Minibinder design against a bacterial SRPBCC family protein

Target, an SRPBCC family protein (possibly a single domain of it): MKVFSKIDINKSVNEIINLIKSPNNLEKFHPFCKTNTIDVWNEYNKIDYVNYYSGKSYKRQFTNINANGYTLDIYEDRKLATITWTVTSINNKSFIEITADLNMPYSLKIINLIIFHVYVKHVMKNYLNAVTKGLKMYMETKEIIHEDQFGKHIWYSAY

Starting design, an 82-residue minibinder: NPNTRGLSPSGQRLYDAIEDALEALGADIEADAEVSALERADDGNPSPAPRREYERAMRDLDRARARLRREVARVLRLLAEQ

Predicted structure:
């Protein structure tokens, strides 16, 4: 069950790639990330944490890093999702796409489909849109994105 | 409906509500796929026709989602009346 966000960024592909592959980068632009802490960061293995203002913490295991971006798995008590970040150039414009492939928790596929389409899809779309907007705004203005700058999120904001 | 023969009036109402919720789910999936296809096709060169098509697809998705939420809520209410 997939959801994505795509936005144009007025920076080169290389500039976007260099930022999103940098350690601790979520702290600059992710509106719900309090800290982006490193566990392992070397040529062969990259593991970090996104620590949200809500107090929730997700482990990010990078699984495929290539010239155009990366794929990573998200863990809490189980694998929650696979996330792909892709940078492209079309008509001399750079784009970032973030796709989340969610591992829904129920054994019955129909229950997962209902919960996804009634609730989870909308909440995740809002999340990804806030992240891509934060990346665009940070890169185009050089101003660090603050807590909840584009509004609170029901899962990841402090209440 | 041969699938509902022998149901009480309350059982018939629940069965019909479940079918309506499944139809609403199918409509939401279709509307979402159209929005996604238009978002993936975006090349950064705005024109009136693609923008109007995207805005229509977004309105259709919002309506489909609202309907799905209502139909699921109706099923849950009928189940609670069991």
């Amino acid at each position: 069950m997939k959801v994505f966000s795509k936005i144009d960024i007025n920076k080169s592909v290389n500039e976007i790639i260099n930022l999103i592959k940098s350690p601790n980068n979520l702290e600059k632009f992710h509106p719900f990330c309090k800290t982006n802490t490193i566990d392992v960061w070397n040529e062969y293995n990259k593991i970090d944490y996104v620590n949200y203002y809500s107090g929730k913490s997700y482990k990010r295991q990078f699984t495929n890093i290539n010239a155009n971006g990366y794929t990573l798995d998200i863990y809490e008590d189980r694998k929650l999702a696979t996330i792909t970040w892709t940078v492209t150039s079309i008509n001399n414009k750079s784009f970032i796409e973030i796709t989340a492939d969610l591992n829904m928790p129920y054994s019955l596929k129909i229950i997962n489909l209902i919960i996804f389409h009634v609730y989870v899809k909308h909440v995740m779309k809002n999340y990804l849109n806030a992240v891509t907007k934060g990346l665009k705004m940070y890169m185009e203005t050089k101003e660090i994105i603050h807590e909840d700058q584009f509004g609170k999120h029901i899962w990841y904001s402090a209440y | 409906n041969p699938n509902t023969r022998g149901l009480s009036p309350s059982g018939q109402r629940l069965y019909d509500a479940i079918e309506d919720a499944l139809e609403a789910l199918g409509a939401d999936i279709e509307a979402d796929a159209e929005v996604s296809a238009l978002e993936r096709a975006d090349d950064g060169n705005p024109s009136p026709a693609p923008r109007r098509e995207y805005e229509r697809a977004m309105r259709d998705l919002d309506r489909a989602r609202a309907r799905l939420r209502r139909e699921v809520a109706r099923v849950l209410r009928l189940l609670a009346e069991q």

The site had two parts. The target's strands and an adjoining loop presented Phe4, Lys6, Ile90, Asn91, Lys93, Phe95, Glu97 and Thr99. Its helical part presented the hydrophobic Ile110, Leu113, Ile114, Val118 and Tyr119, along with His117, Lys121, His122 and Lys125. The binder's first helix ran across both parts, the following loop met the strand region, and its second helix lay against the helical part.

All structures and effects on binding here were computed predictions, and none was measured. Each trial made one change to the incumbent, the best design up to that point.

Trial 1. With p.Arg40Gln, the binder was predicted to be looser than the incumbent. Arg40, at the end of the first helix, had packed on target Phe4, made a backbone hydrogen bond with target Lys6 and formed a salt bridge with target Glu97. The variant had no reliable pose. Glutamine is shorter and neutral, so losing the charge pair was a plausible cause.

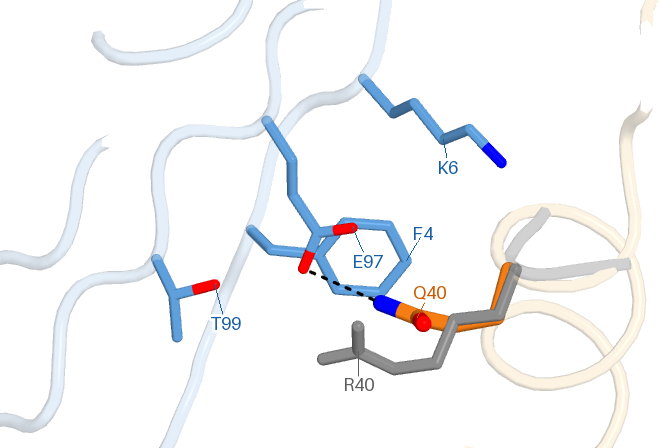
The p.Arg40Gln change, with the old side chain in gray, the new one in orange and target Phe4, Lys6, Glu97 and Thr99 in blue. These views use one predicted model apiece and draw its polar contacts as dashes; some don't hold up in repeat predictions, and the text doesn't count them.

Trial 2. For p.Glu39Met, the predicted consequence for complex formation was a large loss. Glu39, in the first helix, had also contacted target Phe4 and Lys6, and it formed a salt bridge with target Lys125. The variant could not be placed with confidence. Methionine can pack against an aromatic ring but presumably offered nothing to replace the pairing with lysine.

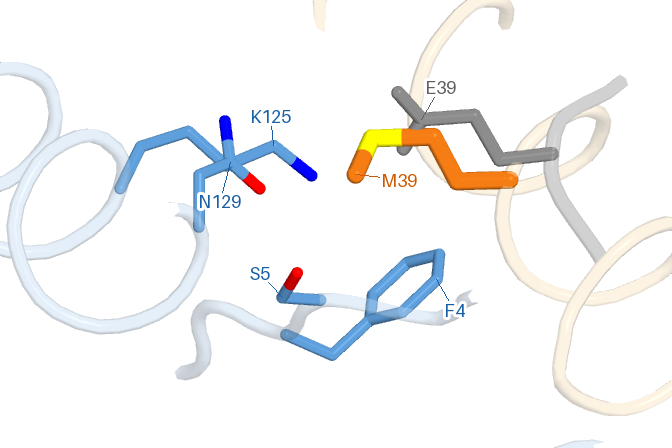
The p.Glu39Met variant laid onto the earlier design's pose, with target Phe4, Ser5, Lys125 and Asn129.

Trial 3. The computed verdict on p.Gly44Glu was strongly detrimental. Gly44, in the binder's loop, had made a backbone hydrogen bond with target Lys93, and no dependable complex emerged without it. Glycine allows backbone angles that other residues disfavor, so glutamate may have distorted or crowded the loop, despite the attractive positive charge nearby.

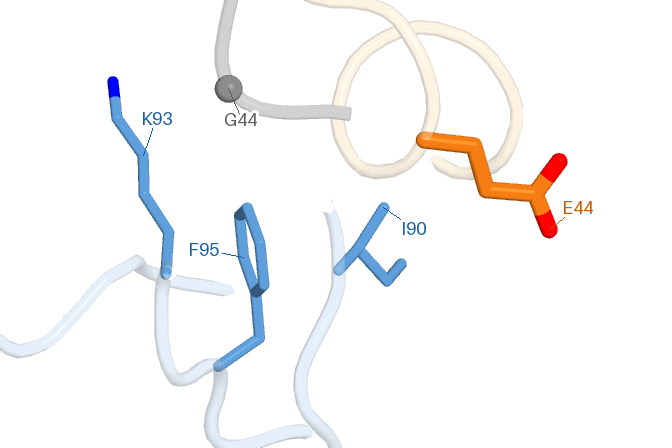
The p.Gly44Glu variant laid onto the earlier design's pose, with target Ile90, Lys93 and Phe95.

Trial 4. The p.Ile29Leu change was expected to make a looser binder than the incumbent. Ile29, in the first helix, had packed against target His117, and the variant's placement was uncertain. The two side chains differ only in branching, which suggested that shape mattered here, although the contacts did not show how.

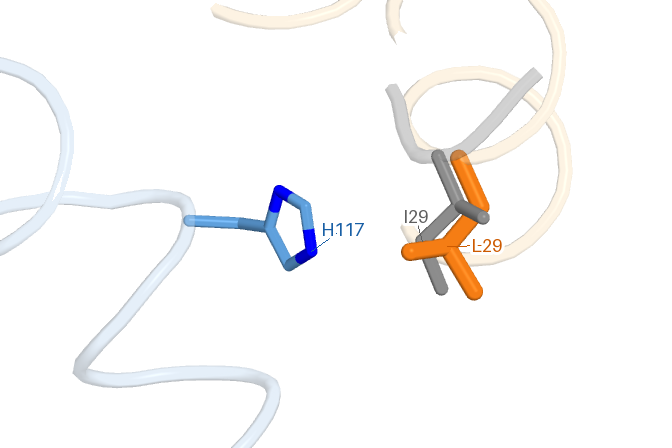
The p.Ile29Leu change beside target His117.

Trial 5. With p.Asp28Tyr, predicted binding was far looser than the incumbent's. Asp28, in the first helix, had packed on and hydrogen-bonded to target His117 while forming a salt bridge with target Lys121. The variant gave no trustworthy pose. Tyrosine removed the charge and added a bulky ring, and either could have been responsible.

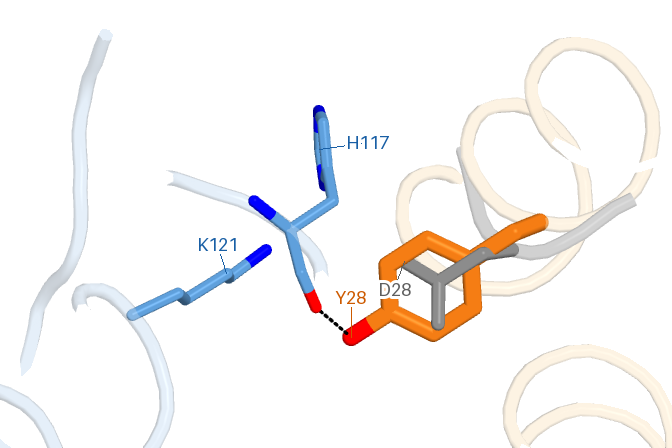
The p.Asp28Tyr change with target His117 and Lys121.

Trial 6. For p.Asp43Ser, the modelled effect on complex formation was a loss. Asp43, in the binder's loop, had hydrogen-bonded to target Asn91. The variant's binding mode was unresolved, but serine may have been too short to meet this surface or to support the loop's shape.

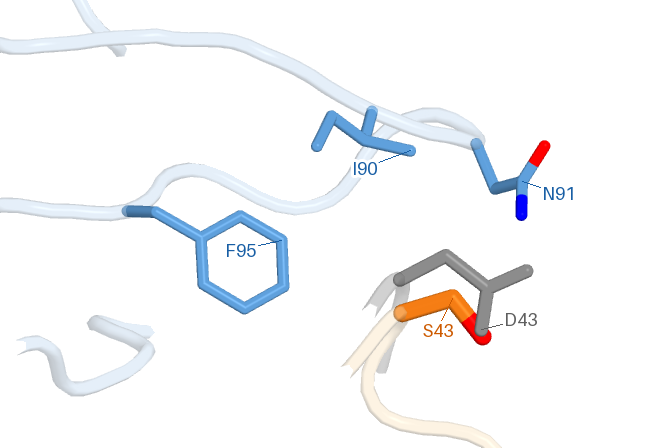
The p.Asp43Ser change with target Ile90, Asn91 and Phe95.

Trial 7. The predicted verdict on p.Ser36Asp was beneficial. Ser36, in the first helix, had only packed on target Phe4. Aspartate kept that contact and added a salt bridge with target Lys121, while binder Asp28 lost its bridge to the same lysine. Further packing appeared along the helix: binder Leu22 on target Ile110, binder Leu25 on target Ile114, and binder Asp32 on target His117. Position 36 seemed a better place from which to pair with the lysine, perhaps seating the helix more closely. This variant became the incumbent.

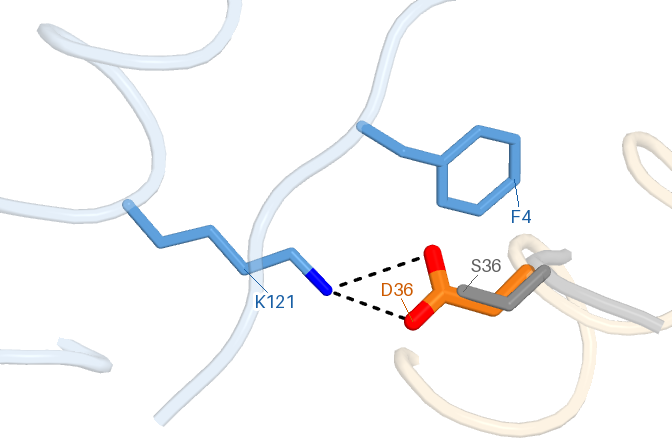
The p.Ser36Asp change with target Phe4 and Lys121.

Trial 8. The p.Arg40Val change was predicted to leave the binder much looser than the incumbent. Arg40 still held its contacts with target Phe4, Lys6 and Glu97, whereas the variant had no convincing pose. Valine is short, uncharged and poorly suited to helices. Together with the glutamine result, this suggested a need for arginine's reach and positive charge.

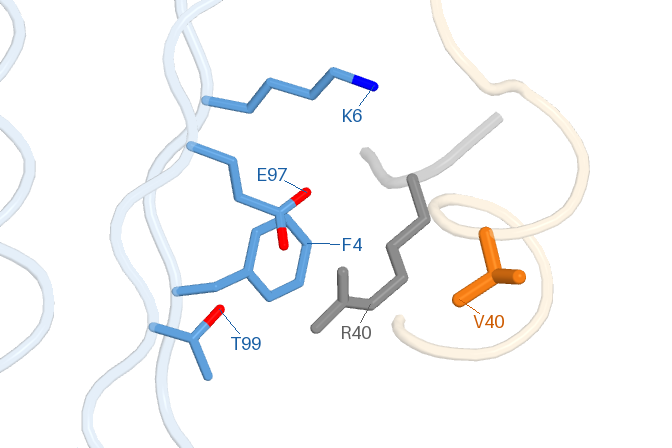
The p.Arg40Val change with target Phe4, Lys6, Glu97 and Thr99.

Trial 9. With p.Leu25Lys, the binder was computed to be far looser than the incumbent. Leu25, in the first helix, had packed against target Leu113, Ile114 and His117. No reliable arrangement was found for the variant. Lysine probably carried a charge into this largely hydrophobic patch, where shedding its water would be costly.

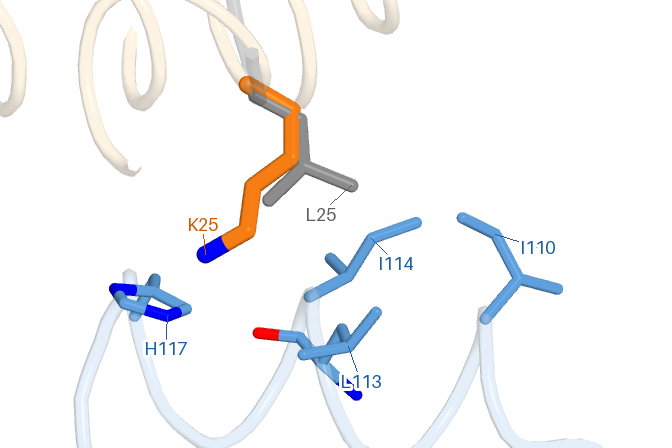
The p.Leu25Lys variant laid onto the earlier design's pose, with target Ile110, Leu113, Ile114 and His117.

Trial 10. For p.Arg65His, the predicted consequence for complex formation was a gain. Arg65, in the second helix, had hydrogen-bonded to target His122. Histidine instead hydrogen-bonded to the backbone of target His117 and Val118 and packed on Val118. Elsewhere, binder Asp28 and Asp32 stopped packing on target His117, and binder Arg69 stopped packing on target Val118. The compact ring apparently fitted the target helix well enough to outweigh those losses. The change was carried forward alongside p.Ser36Asp.

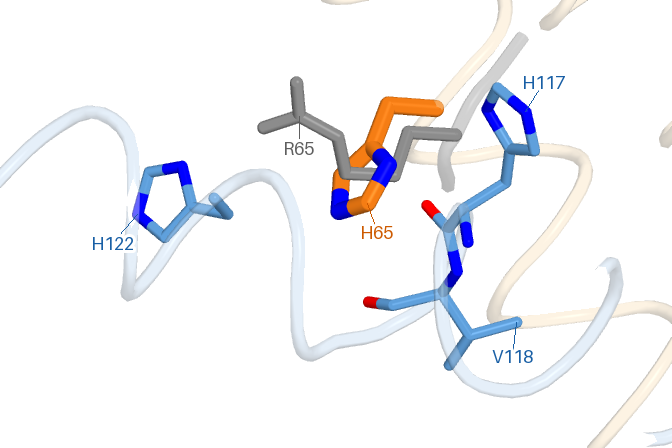
The p.Arg65His change with target His117, Val118 and His122.

Trial 11. The computed verdict on p.Glu39Gln was strongly detrimental. Glutamine still packed on target Phe4 and hydrogen-bonded to the backbone of target Lys6, but the salt bridge with target Lys125 became a hydrogen bond. Binder Asp36 picked up a bridge to that lysine, while binder Asp42 came close to the like-charged target Asp8. Binder Leu25 lost its packing on target Leu113, and binder Asp43 its bond to target Asn91. Since glutamine nearly matches glutamate in shape and methionine had also fared badly, the negative charge appeared to be what counted.

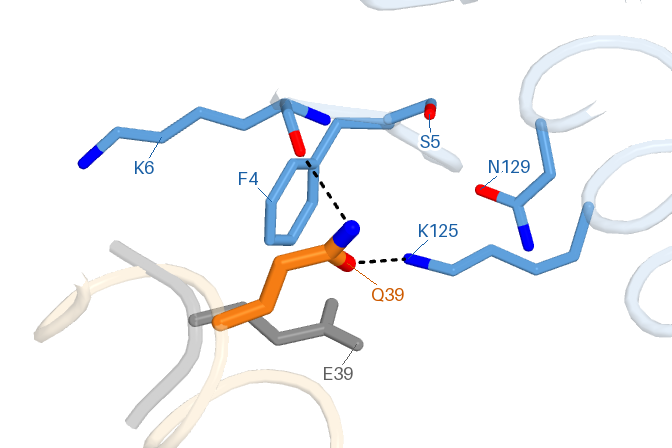
The p.Glu39Gln change with target Phe4, Ser5, Lys6, Lys125 and Asn129.

Trial 12. The p.Asp28Lys change was expected to make a tighter binder than the incumbent. By then, Asp28 retained only its hydrogen bond to target His117. Lysine also bonded to that histidine, reached its backbone and packed against it, and binder Asp32 regained its packing there. With binder Asp32 and Asp36 serving target Lys121, an acid at position 28 was presumably dispensable, and a long, flexible chain could follow the histidine in a way that tyrosine perhaps could not. This variant became the incumbent.

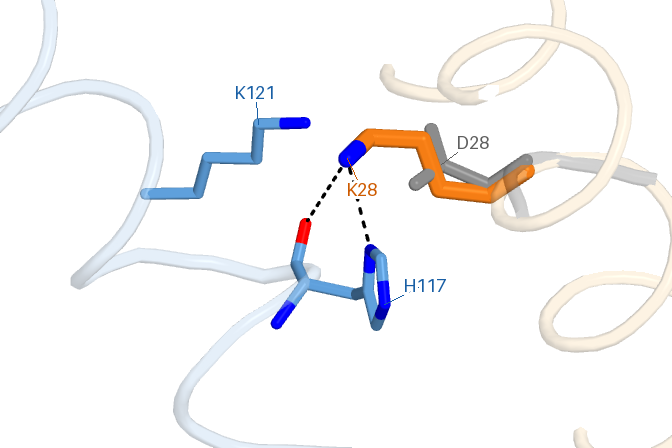
The p.Asp28Lys change with target His117 and Lys121.

Trial 13. With p.Arg69Gln, predicted binding was looser than the incumbent's. Arg69, in the second helix, had hydrogen-bonded to the backbone of target Val118, and glutamine did the same. The contacts did not explain the difference.

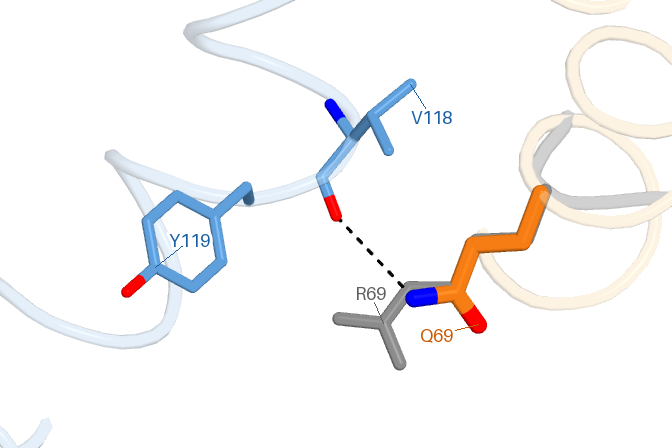
The p.Arg69Gln change with target Val118 and Tyr119.

Trial 14. For p.Asp36Ile, the modelled effect on complex formation was a large loss. Isoleucine kept the packing on target Phe4 but gave up the salt bridge with target Lys121, and binder Asp32 no longer packed on target His117. Aspartate had now outperformed both serine and isoleucine, which pointed to charge pairing as its advantage.

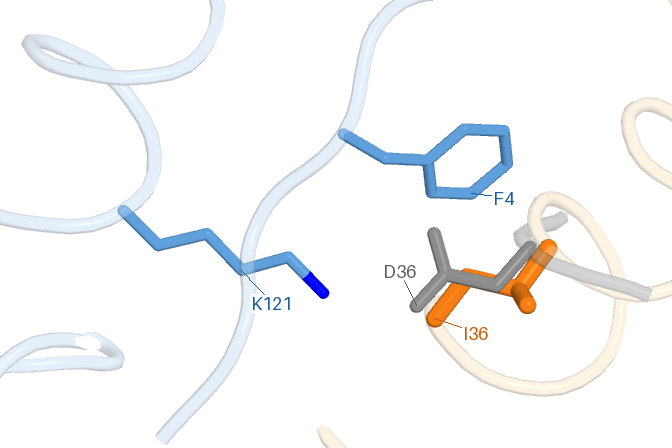
The p.Asp36Ile change with target Phe4 and Lys121.

Trial 15. The predicted verdict on p.Asp43Asn was inconsequential, and the incumbent stayed. The hydrogen bond to target Asn91 gave way to glancing contact with target Ile90, Asn91, Lys93 and Phe95. Neither that bond nor the charge seemed essential. Given the earlier serine result, size and shape may have mattered more.

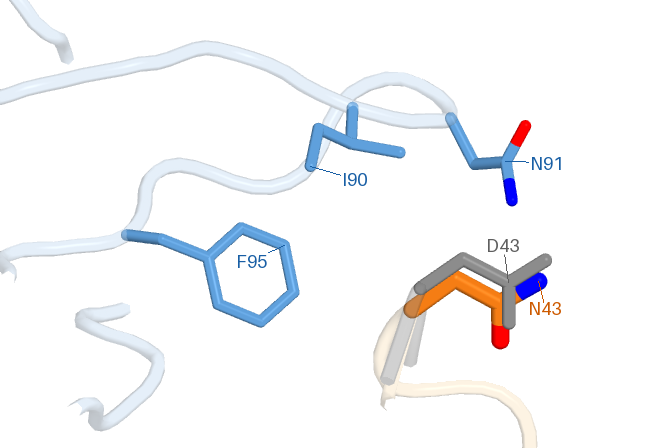
The p.Asp43Asn change with target Ile90, Asn91 and Phe95.

The best design came from trial 12 and carried p.Asp28Lys/p.Ser36Asp/p.Arg65His. It was predicted to bind far better than the starting design, with a confidently modelled interface.

Final design: NPNTRGLSPSGQRLYDAIEDALEALGAKIEADAEVDALERADDGNPSPAPRREYERAMRDLDRAHARLRREVARVLRLLAEQ

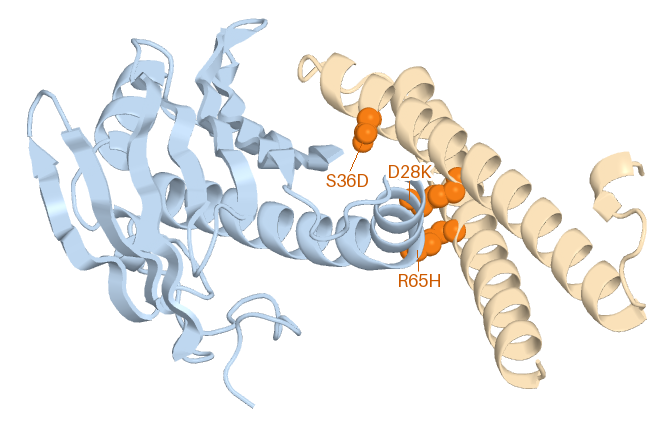
The whole final complex, with the target in pale blue, the binder in pale orange and the side chains that differ from the start as orange spheres.

Overall, the predictions favored a first helix with matched charges around target Phe4: acids at binder positions 36 and 39 for target Lys121 and Lys125, and arginine at 40 for target Glu97. Against the target's helical part, they favored hydrophobic leucine at binder position 25, isoleucine at 29, histidine at 65, arginine at 69 and, with Asp36 in place, lysine at 28. In the binder's loop, they favored glycine at 44 and aspartate or asparagine at 43. Binder Leu22, Asp32, Asp42, Leu68 and Val72 also made contacts but were never varied. The predictions disfavored neutralizing positions 36, 39 or 40, putting a charge at 25, and introducing a bulky ring at 28, serine at 43 or glutamate at 44. Even conservative swaps at 29 and 69 lowered predicted binding.